# Antibody Fv variants against a short-chain dehydrogenase-reductase

The target is a short-chain dehydrogenase-reductase protein from Alphaproteobacteria.

Target sequence: MPEDMNEAVSDILESGGDSLPDDIMVAAVENYVKHFNNGDYEGVTDLFAEKATVEDPIGTPIKNGKAEIKEFYKMSTQLGAQLALNGPVRAATNAAAFAFSVTTQSPQGNIQVDVIDTFKFDAEGKVTEMCAYWGQLNVKM

Starting Fv, numbered sequentially along each chain: VH: QVQLVQSGAEVKKPGASVKVSCKASGYYNPLPYDHWVRQAPGQGLEWMGYIDPENGDTKYNEKFRGKATMTSDTSASTAYMELSSLRSDDTAVYYCARSFFLRTPLAYWGQGTTVTVSS VL: DIVMTQSPSTLSASVGDRVTITCKASQDISKWVAWYQQKPGKAPKLLISDASRLQSGVPSRFSGSGSGTEFTLTISSLQPDDFATYFCQQFSSTPLTFGQGTKLEIK

Backbone model:
Amino acid sequence: MPEDMNEAVSDILESGGDSLPDDIMVAAVENYVKHFNNGDYEGVTDLFAEKATVEDPIGTPIKNGKAEIKEFYKMSTQLGAQLALNGPVRAATNAAAFAFSVTTQSPQGNIQVDVIDTFKFDAEGKVTEMCAYWGQLNVKM
Amino acid sequence: QVQLVQSGAEVKKPGASVKVSCKASGYYNPLPYDHWVRQAPGQGLEWMGYIDPENGDTKYNEKFRGKATMTSDTSASTAYMELSSLRSDDTAVYYCARSFFLRTPLAYWGQGTTVTVSS
Amino acid sequence: DIVMTQSPSTLSASVGDRVTITCKASQDISKWVAWYQQKPGKAPKLLISDASRLQSGVPSRFSGSGSGTEFTLTISSLQPDDFATYFCQQFSSTPLTFGQGTKLEIK
């Protein structure tokens, strides 16, 4: 049973195709948070491939390509919000997922949004697709 | 990048109603609120209220309760404001404006819609 | 309702001058003040939020300060494009309220 489980897991991971090193994907996530928190929207944008997409939150219009992504982060980094990772980055093959909190001040107190992002990467370690999962239930005042 | 385009100028008689539209375009989407602001000729700015387009919840300035009705059509990215029982002192420019993420003051403004009420 | 009182109502100045516009709130509103610029026939444009946060694309000669009940908008070296009417606005509580405006005119 334990040996069969280990072999099954190994077979699953090998079927995933070409792999990017985990530390490259983790560093991209950590740099995303760092650049955002510093208001460095150009640093955030530089993590993305030229034709990347951002869907934030899921179900809203997709930002297509670096120019639209830059405008999105230019606006969002000006909101006075801060990101904090919640637990480890999950990385596999050519994708990462991470949970984080977004906090900002308001006249009615602090606002917190609990978010999960996913990144997909190209072979050079650039983000090709970002999706953000959050909705009204995730907004706390 | 975000643009708010309002419907055209209206000339109305007293007692009529008018519905002003405000269509949003662009790709910024964190939880916007649609606000309406009045500016009478030669006067300052007066906040009328807002609507949350996600759920239709509204907050009105008490001065405009019963006068203004705000609605939204999320599928068309369009907010509406209807003024009822028009009087000559309702003559003004009406702006839509958008805040987002519950917090930001009025970052985006429509071009304004002039409503003229005259006999 | 929170009353926002601007001064002066009209300000005459020359290109290159440093100008200051003041807004006083009828109660403590922390930093929850925005400043807008409006030119004739145009919609207002947001310049500053949270008393001092300069908005993207706004020239650095604009600055805001204050907290509590007194707030200022400063233009460090007036340019021809800056002749307009300026409004403060509180967003601490509803109804949102504007100051009566300050018309900045060329001398």
């Amino acid at each position: 049973m334990p040996e069969d489980m280990n072999e099954a897991v190994s077979d699953i991971l090998e079927s995933g195709g070409d792999s990017l090193p985990d530390d490259i994907m983790v560093a991209a996530v950590e740099n995303y948070v760092k650049h955002f928190n510093n208001g460095d929207y150009e640093g955030v944008t530089d993590l993305f491939a030229e034709k990347a997409t951002v869907e934030d939150p899921i179900g809203t219009p997709i930002k297509n390509g670096k120019a639209e992504i830059k405008e999105f982060y230019k606006m969002s980094t000006q909101l006075g919000a801060q990101l904090a990772l919640n637990g480890p980055v999950r990385a596999a093959t050519n994708a990462a997922a991470f949970a984080f909190s977004v906090t900002t001040q308001s006249p009615q107190g602090n606002i917190q949004v609990d978010v999960i992002d996913t990144f997909k990467f190209d072979a050079e370690g650039k983000v090709t697709e970002m999706c953000a999962y959050w909705g009204q239930l995730n907004v706390k005042m | 990048q975000v643009q708010l385009v309002q419907s055209g100028a209206e000339v109305k008689k007293p007692g009529a109603s008018v519905k002003v539209s405000c269509k949003a375009s662009g790709y910024y989407n964190p939880l916007p609120y649609d606000h309406w602001v009045r500016q009478a000729p030669g006067q300052g700015l007066e906040w009328m209220g807002y609507i949350d387009p996600e759920n239709g919840d509204t907050k009105y300035n008490e001065k405009f309760r019963g006068k203004a009705t705000m609605t939204s059509d999320t599928s068309a990215s369009t907010a509406y404001m209807e003024l009822s029982s028009l009087r000559s002192d309702d003559t003004a420019v009406y702006y839509c404006a958008r805040s987002f993420f519950l917090r930001t003051p009025l970052a985006y403004w429509g071009q304004g819609t002039t409503v003229t009420v005259s006999s | 309702d929170i009353v926002m009182t601007q001064s002066p109502s009209t300000l005459s100045a020359s290109v290159g001058d440093r100008v200051t516009i003041t807004c006083k709130a009828s109660q403590d509103i922390s930093k929850w003040v925005a400043w807008y610029q409006q030119k004739p026939g145009k919609a207002p444009k947001l310049l500053i939020s949270d008393a001092s946060r300069l908005q993207s694309g706004v020239p650095s000669r604009f600055s805001g300060s204050g907290s509590g009940t007194e707030f200022t908008l400063t233009i460090s070296s007036l340019q021809p494009d800056d002749f307009a009417t300026y409004f403060c606005q509180q967003f601490s509580s509803t109804p949102l309220t504007f100051g009566q405006g300050t018309k900045l005119e060329i001398k």

All structures here are computed rather than measured, as is every verdict on whether a mutation strengthens, weakens or maintains binding.

## Trial 1

Heavy F101->L / heavy R103->F / light W32->F ranks lower than the starting design. Originally, heavy F101 rests against target L79, T104 and V113, heavy R103 hydrogen-bonds to the backbone of target Q105, and light W32 covers target Q105, S106 and P107. The variant cannot be placed reliably. Two smaller side chains and a lost hydrogen-bond donor could each contribute.

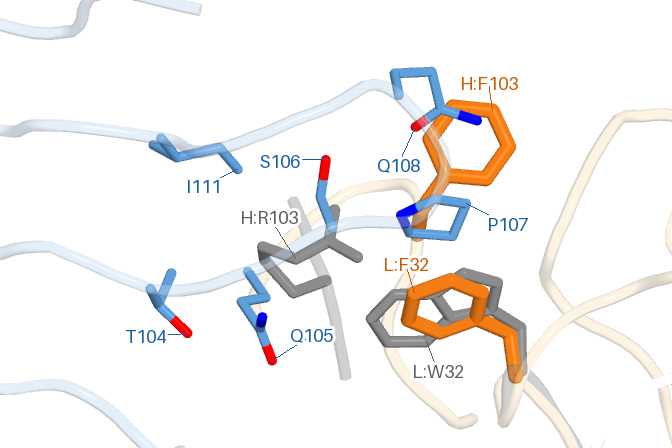
Heavy R103->F / light W32->F overlaid on the earlier pose near target Q105, S106 and P107, with old side chains gray, new ones orange and target residues blue. Only one of the repeated predictions is pictured each time, with dashes for its possible hydrogen bonds; the text goes by what most predictions agree on, which may be fewer bonds.

## Trial 2

Heavy F100->Y / light F91->M / light S92->T ranks far lower than the start. The original residues touch target L79, P107 and Q108 respectively, light S92 through a backbone hydrogen bond. A hydroxyl beside leucine or the loss of a ring against proline may be costly, but the new pose is too uncertain to tell.

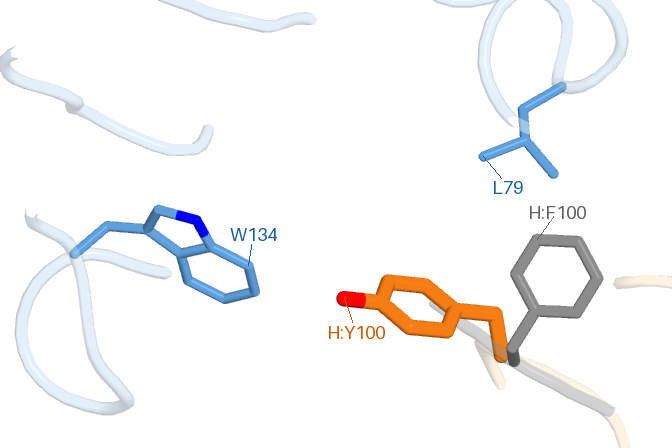
Heavy F100->Y on the earlier pose, with target L79 and W134.

## Trial 3

With heavy N29->Y / heavy L31->Q / heavy T104->N, the design ranks far below the start. Of the three original residues, only heavy L31 makes firm contact, against target W134 and V139. Polar glutamine probably suits that hydrophobic patch poorly, although no dependable pose supports this.

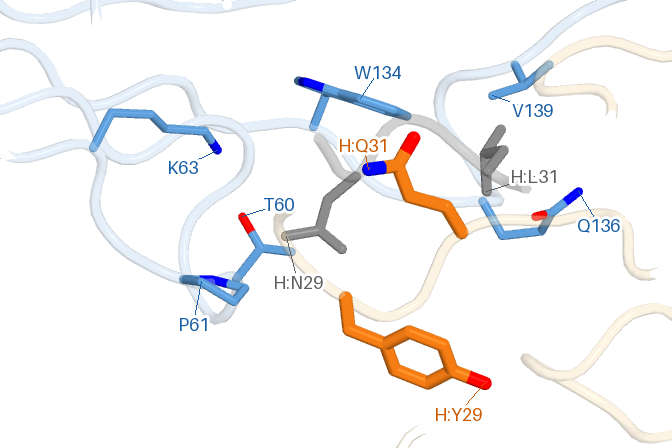
Heavy L31->Q / heavy N29->Y on the earlier pose, near target K63, W134 and V139.

## Trial 4

Heavy L102->W / heavy R103->D / light W32->F ranks much lower than the start. Tryptophan adds bulk where heavy L102 meets target M141, aspartate cannot donate arginine's hydrogen bond to the target Q105 backbone, and phenylalanine offers less surface to target Q105 through P107. The pose is unresolved, and these effects cannot be separated.

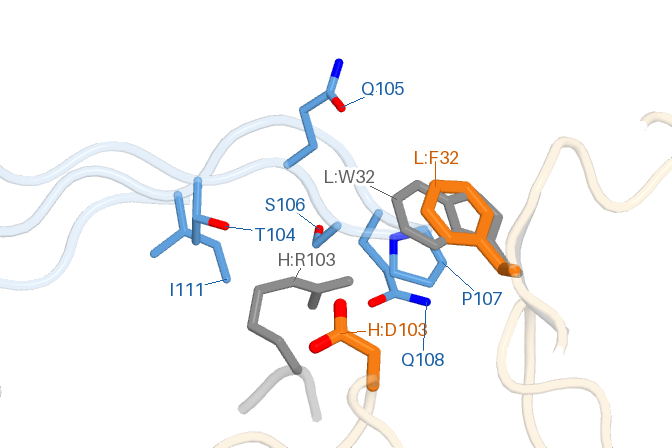
Heavy R103->D / light W32->F on the earlier pose, beside target Q105, P107 and I111.

## Trial 5

Heavy Y28->F alone ranks lower, leaving the start as the best design so far. The tyrosine lies against target F72 and M75. Only its hydroxyl is removed, and with no hydrogen bond to the target seen beforehand and no trustworthy pose afterward, the contacts do not explain the drop.

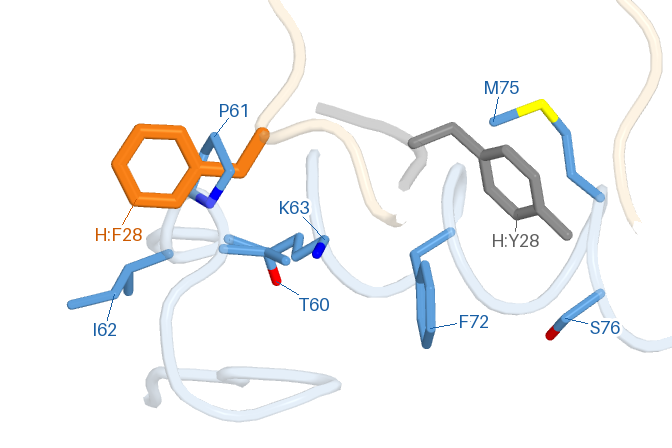
Heavy Y28->F on the earlier pose, with target K63, F72 and M75.

## Trial 6

Heavy Y28->F / heavy P30->F / heavy T104->Y ranks higher than the start, and all three mutations carry forward. Where heavy P30 touched only target W134, F30 also reaches target F72 and S76. Neither heavy F28 nor heavy Y104 holds a steady contact. The pose shifts: heavy Y27 hydrogen-bonds to target E68, heavy L31 meets target M75, and light R53 bonds to the target Q78 backbone. A ring among the target's aromatics plausibly helps, but its share is not isolated.

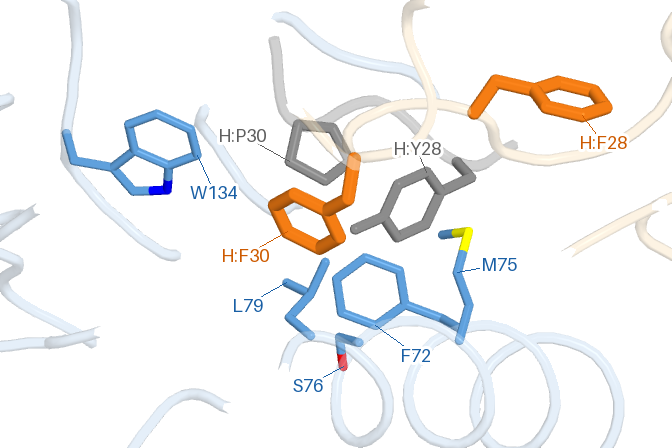
Heavy P30->F / heavy Y28->F with target F72, M75, S76 and W134.

## Trial 7

Against the best design so far, heavy L31->A / light S56->K / light S92->P ranks far lower. Beforehand, heavy L31 contacts target M75, light S56 sits against target Y41 and Q78, and light S92 grazes target P107. Alanine removes hydrophobic surface, lysine adds length and charge, and proline constrains the backbone. Without a credible pose, any of these could be responsible.

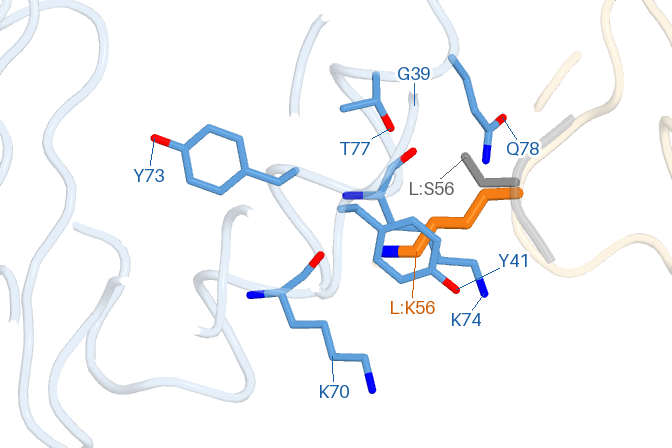
Light S56->K on the earlier pose, near target Y41, K74 and Q78.

## Trial 8

Heavy A107->H ranks higher and joins the best design so far. Alanine only brushes target Q78, whereas histidine packs against target L79. The larger ring appears to bridge a gap to the target helix that a methyl group cannot span.

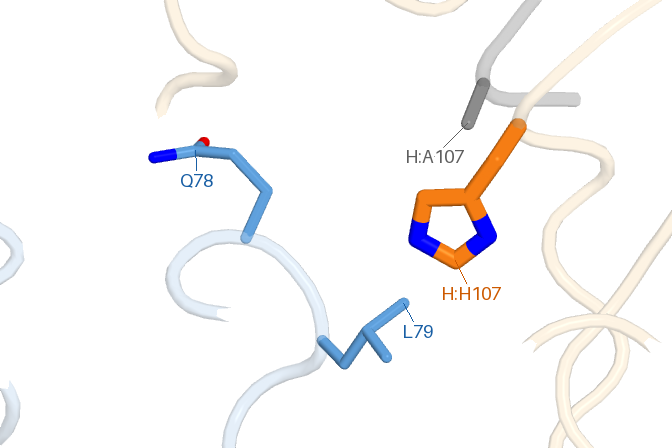
Heavy A107->H beside target Q78 and L79.

## Trial 9

The heavy Y27->F variant ranks lower than the best design so far. Tyrosine leans on target K63 and hydrogen-bonds to target E68, while phenylalanine merely skims target P61. In the shifted pose, heavy F30 loses target F72, though heavy F28, F100 and H107 gain contacts. The hydroxyl may help hold this loop beside the charged residues.

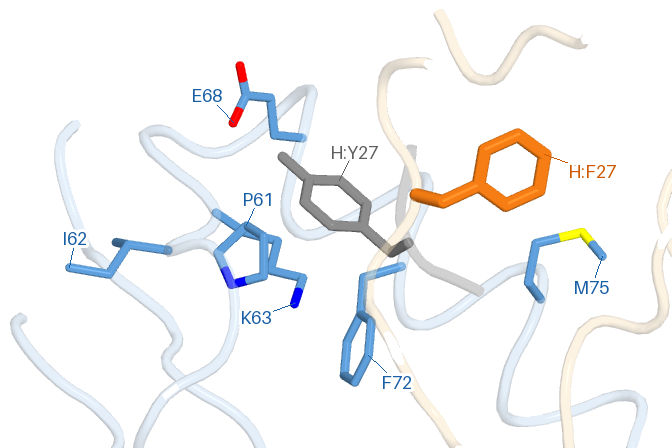
Heavy Y27->F with target P61, K63 and E68.

## Trial 10

With heavy Y33->N the design ranks higher, and the mutation is kept. Neither residue contacts the target steadily. Elsewhere, heavy F28 gains target F72, M75 and S76, while heavy F30 loses target F72 and light R53 loses target G80. The benefit seems indirect: a smaller residue may let CDR-H1 settle with heavy F28 against the helix.

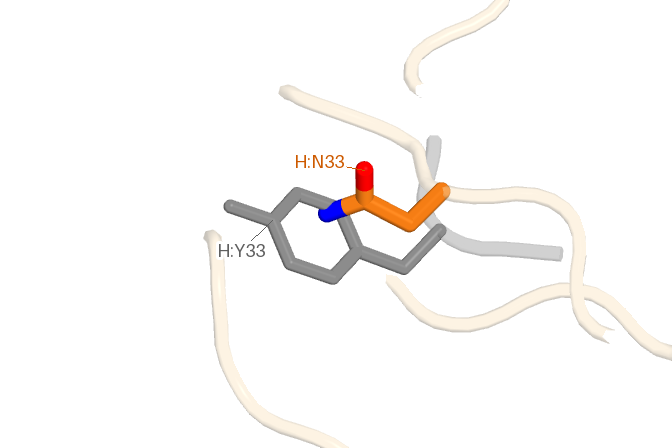
Heavy Y33->N, with no target residue near enough to draw.

## Trial 11

Heavy F30->L / heavy R103->F / heavy H107->G ranks far below the best design so far. Heavy position 30 trades target V113 and W134 for a glancing touch on L79. Heavy position 103 loses its hydrogen bonds to the target L79 and Q105 backbone and meets Q108 instead. Glycine gives up histidine's contacts with target M75 and L79. The pose moves, and although light R53 gains contacts, heavy F28 leaves target F72, S76 and L79. Several losses probably add together.

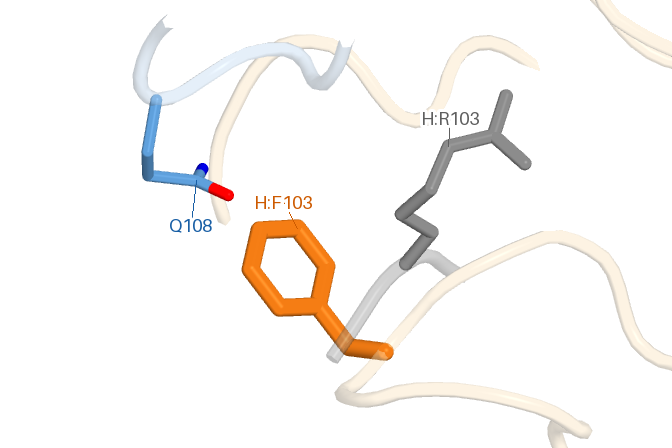
Heavy R103->F near target Q108, with the old binder overlaid on the new pose.

## Trial 12

Heavy Y27->F, now alongside heavy N33, again ranks lower. Here tyrosine packs against target K63 and E68 without the earlier hydrogen bond, and phenylalanine moves to target M75. Heavy L31 loses target W134, and heavy F101 loses target A81 and V102. Both trials suggest that a polar-tipped ring suits the charged patch, beyond any single bond.

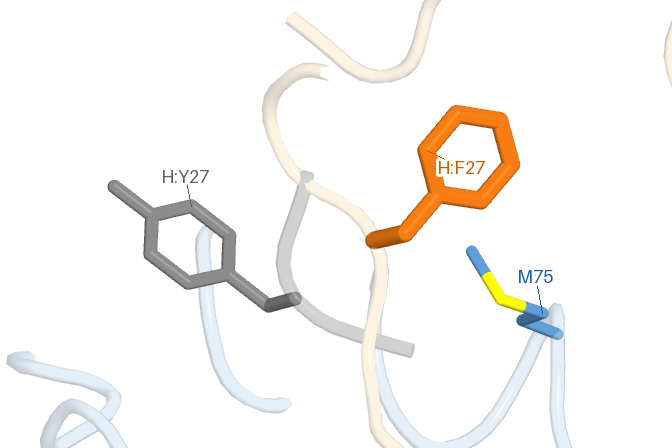
Heavy Y27->F near target M75, with the old binder overlaid on the new pose.

## Trial 13

Light S92->N ranks about level with the best design so far and is not kept. Serine's backbone hydrogen bond to target Q108 gives way to faint contact with target P107 and Q108, so that bond seems to contribute little.

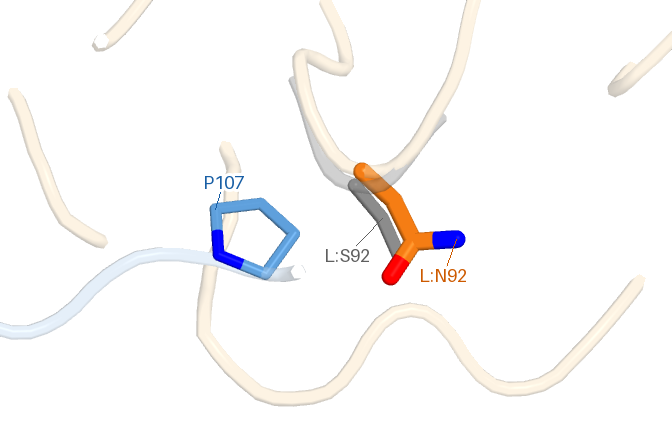
Light S92->N beside target P107.

## Trial 14

The combination heavy R103->F / light S30->N / light F91->Y ranks far lower. Heavy F103 lies against target T104, S106 and I111 but cannot make arginine's hydrogen bonds. Light position 30 still has no steady contact, and light Y91 retains target P107. Heavy F30 also loses target V113, and heavy F101 loses target A81 and V102. The missing arginine is the likeliest cause, though it is never replaced alone.

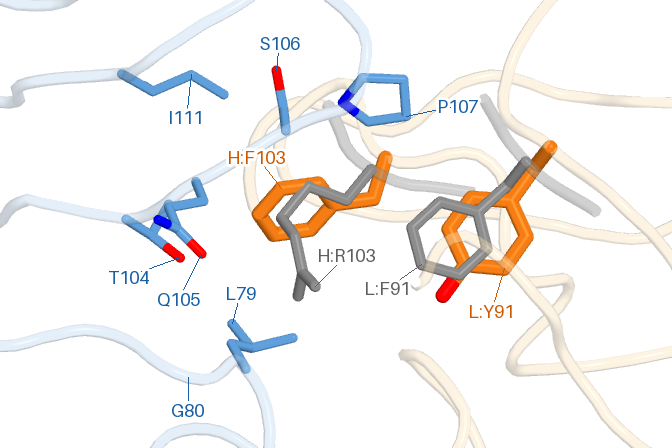
Heavy R103->F / light F91->Y with target L79, Q105, P107 and I111.

## Trial 15

Heavy F101->H ranks much lower than the best design so far. Phenylalanine nestles among target L79, A81, V102, T103, T104, I111 and V113, whereas histidine only grazes target I111 and M141. Heavy F28 also loses target F72, S76 and L79. This largely hydrophobic pocket appears to disfavor the smaller, more polar ring.

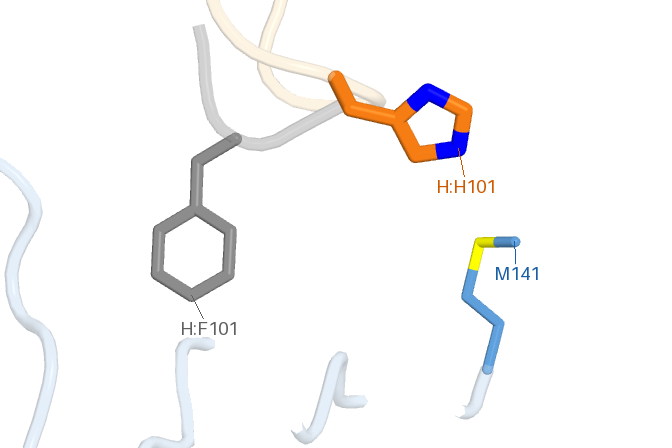
Heavy F101->H near target M141, with the old binder overlaid on the new pose.

## The final design

The best design overall carries heavy Y28->F / heavy P30->F / heavy Y33->N / heavy T104->Y / heavy A107->H. It ranks far higher than the start in predicted binding, and its interface is modelled with confidence.

Final sequence: VH: QVQLVQSGAEVKKPGASVKVSCKASGYFNFLPNDHWVRQAPGQGLEWMGYIDPENGDTKYNEKFRGKATMTSDTSASTAYMELSSLRSDDTAVYYCARSFFLRYPLHYWGQGTTVTVSS VL: DIVMTQSPSTLSASVGDRVTITCKASQDISKWVAWYQQKPGKAPKLLISDASRLQSGVPSRFSGSGSGTEFTLTISSLQPDDFATYFCQQFSSTPLTFGQGTKLEIK

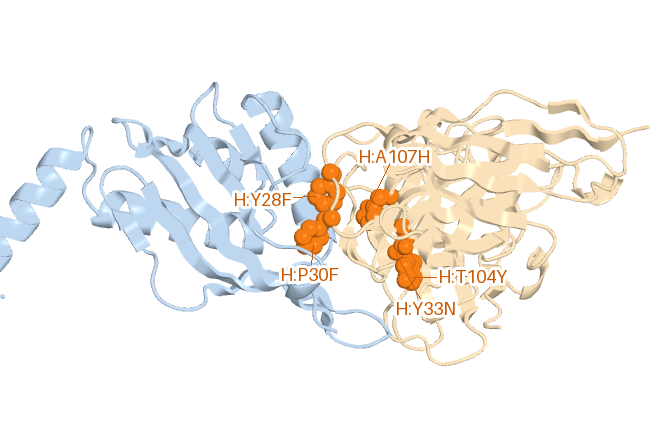
The final complex, with the target pale blue, the binder pale orange and side chains that differ from the start as orange spheres.

## What this target wants from a binder

The predictions favor a hydrophobic ring at heavy 101, in the pocket around target L79, V102, I111 and V113. They also favor rings along the helix bearing target M75 and L79, supplied by heavy F28, F100, H107 and Y108. Heavy F28 depends on context: it ranks lower alone, and packs on the helix once heavy N33 joins the other retained mutations. Hydrophobic heavy F30 and L31 cover target W134, while light W32 and F91 cover target P107.

Among polar contacts, the models favor tyrosine at heavy 27, beside target K63 and E68. Arginine at heavy 103 appears valuable for bonding to the target backbone, though that evidence comes from combined mutations. Light 92 accepts serine or asparagine.

The clearest changes to avoid are histidine at heavy 101 and loss of the hydroxyl at heavy 27. Combinations that replace heavy R103, or make heavy L31 small or polar, are also predicted to weaken binding.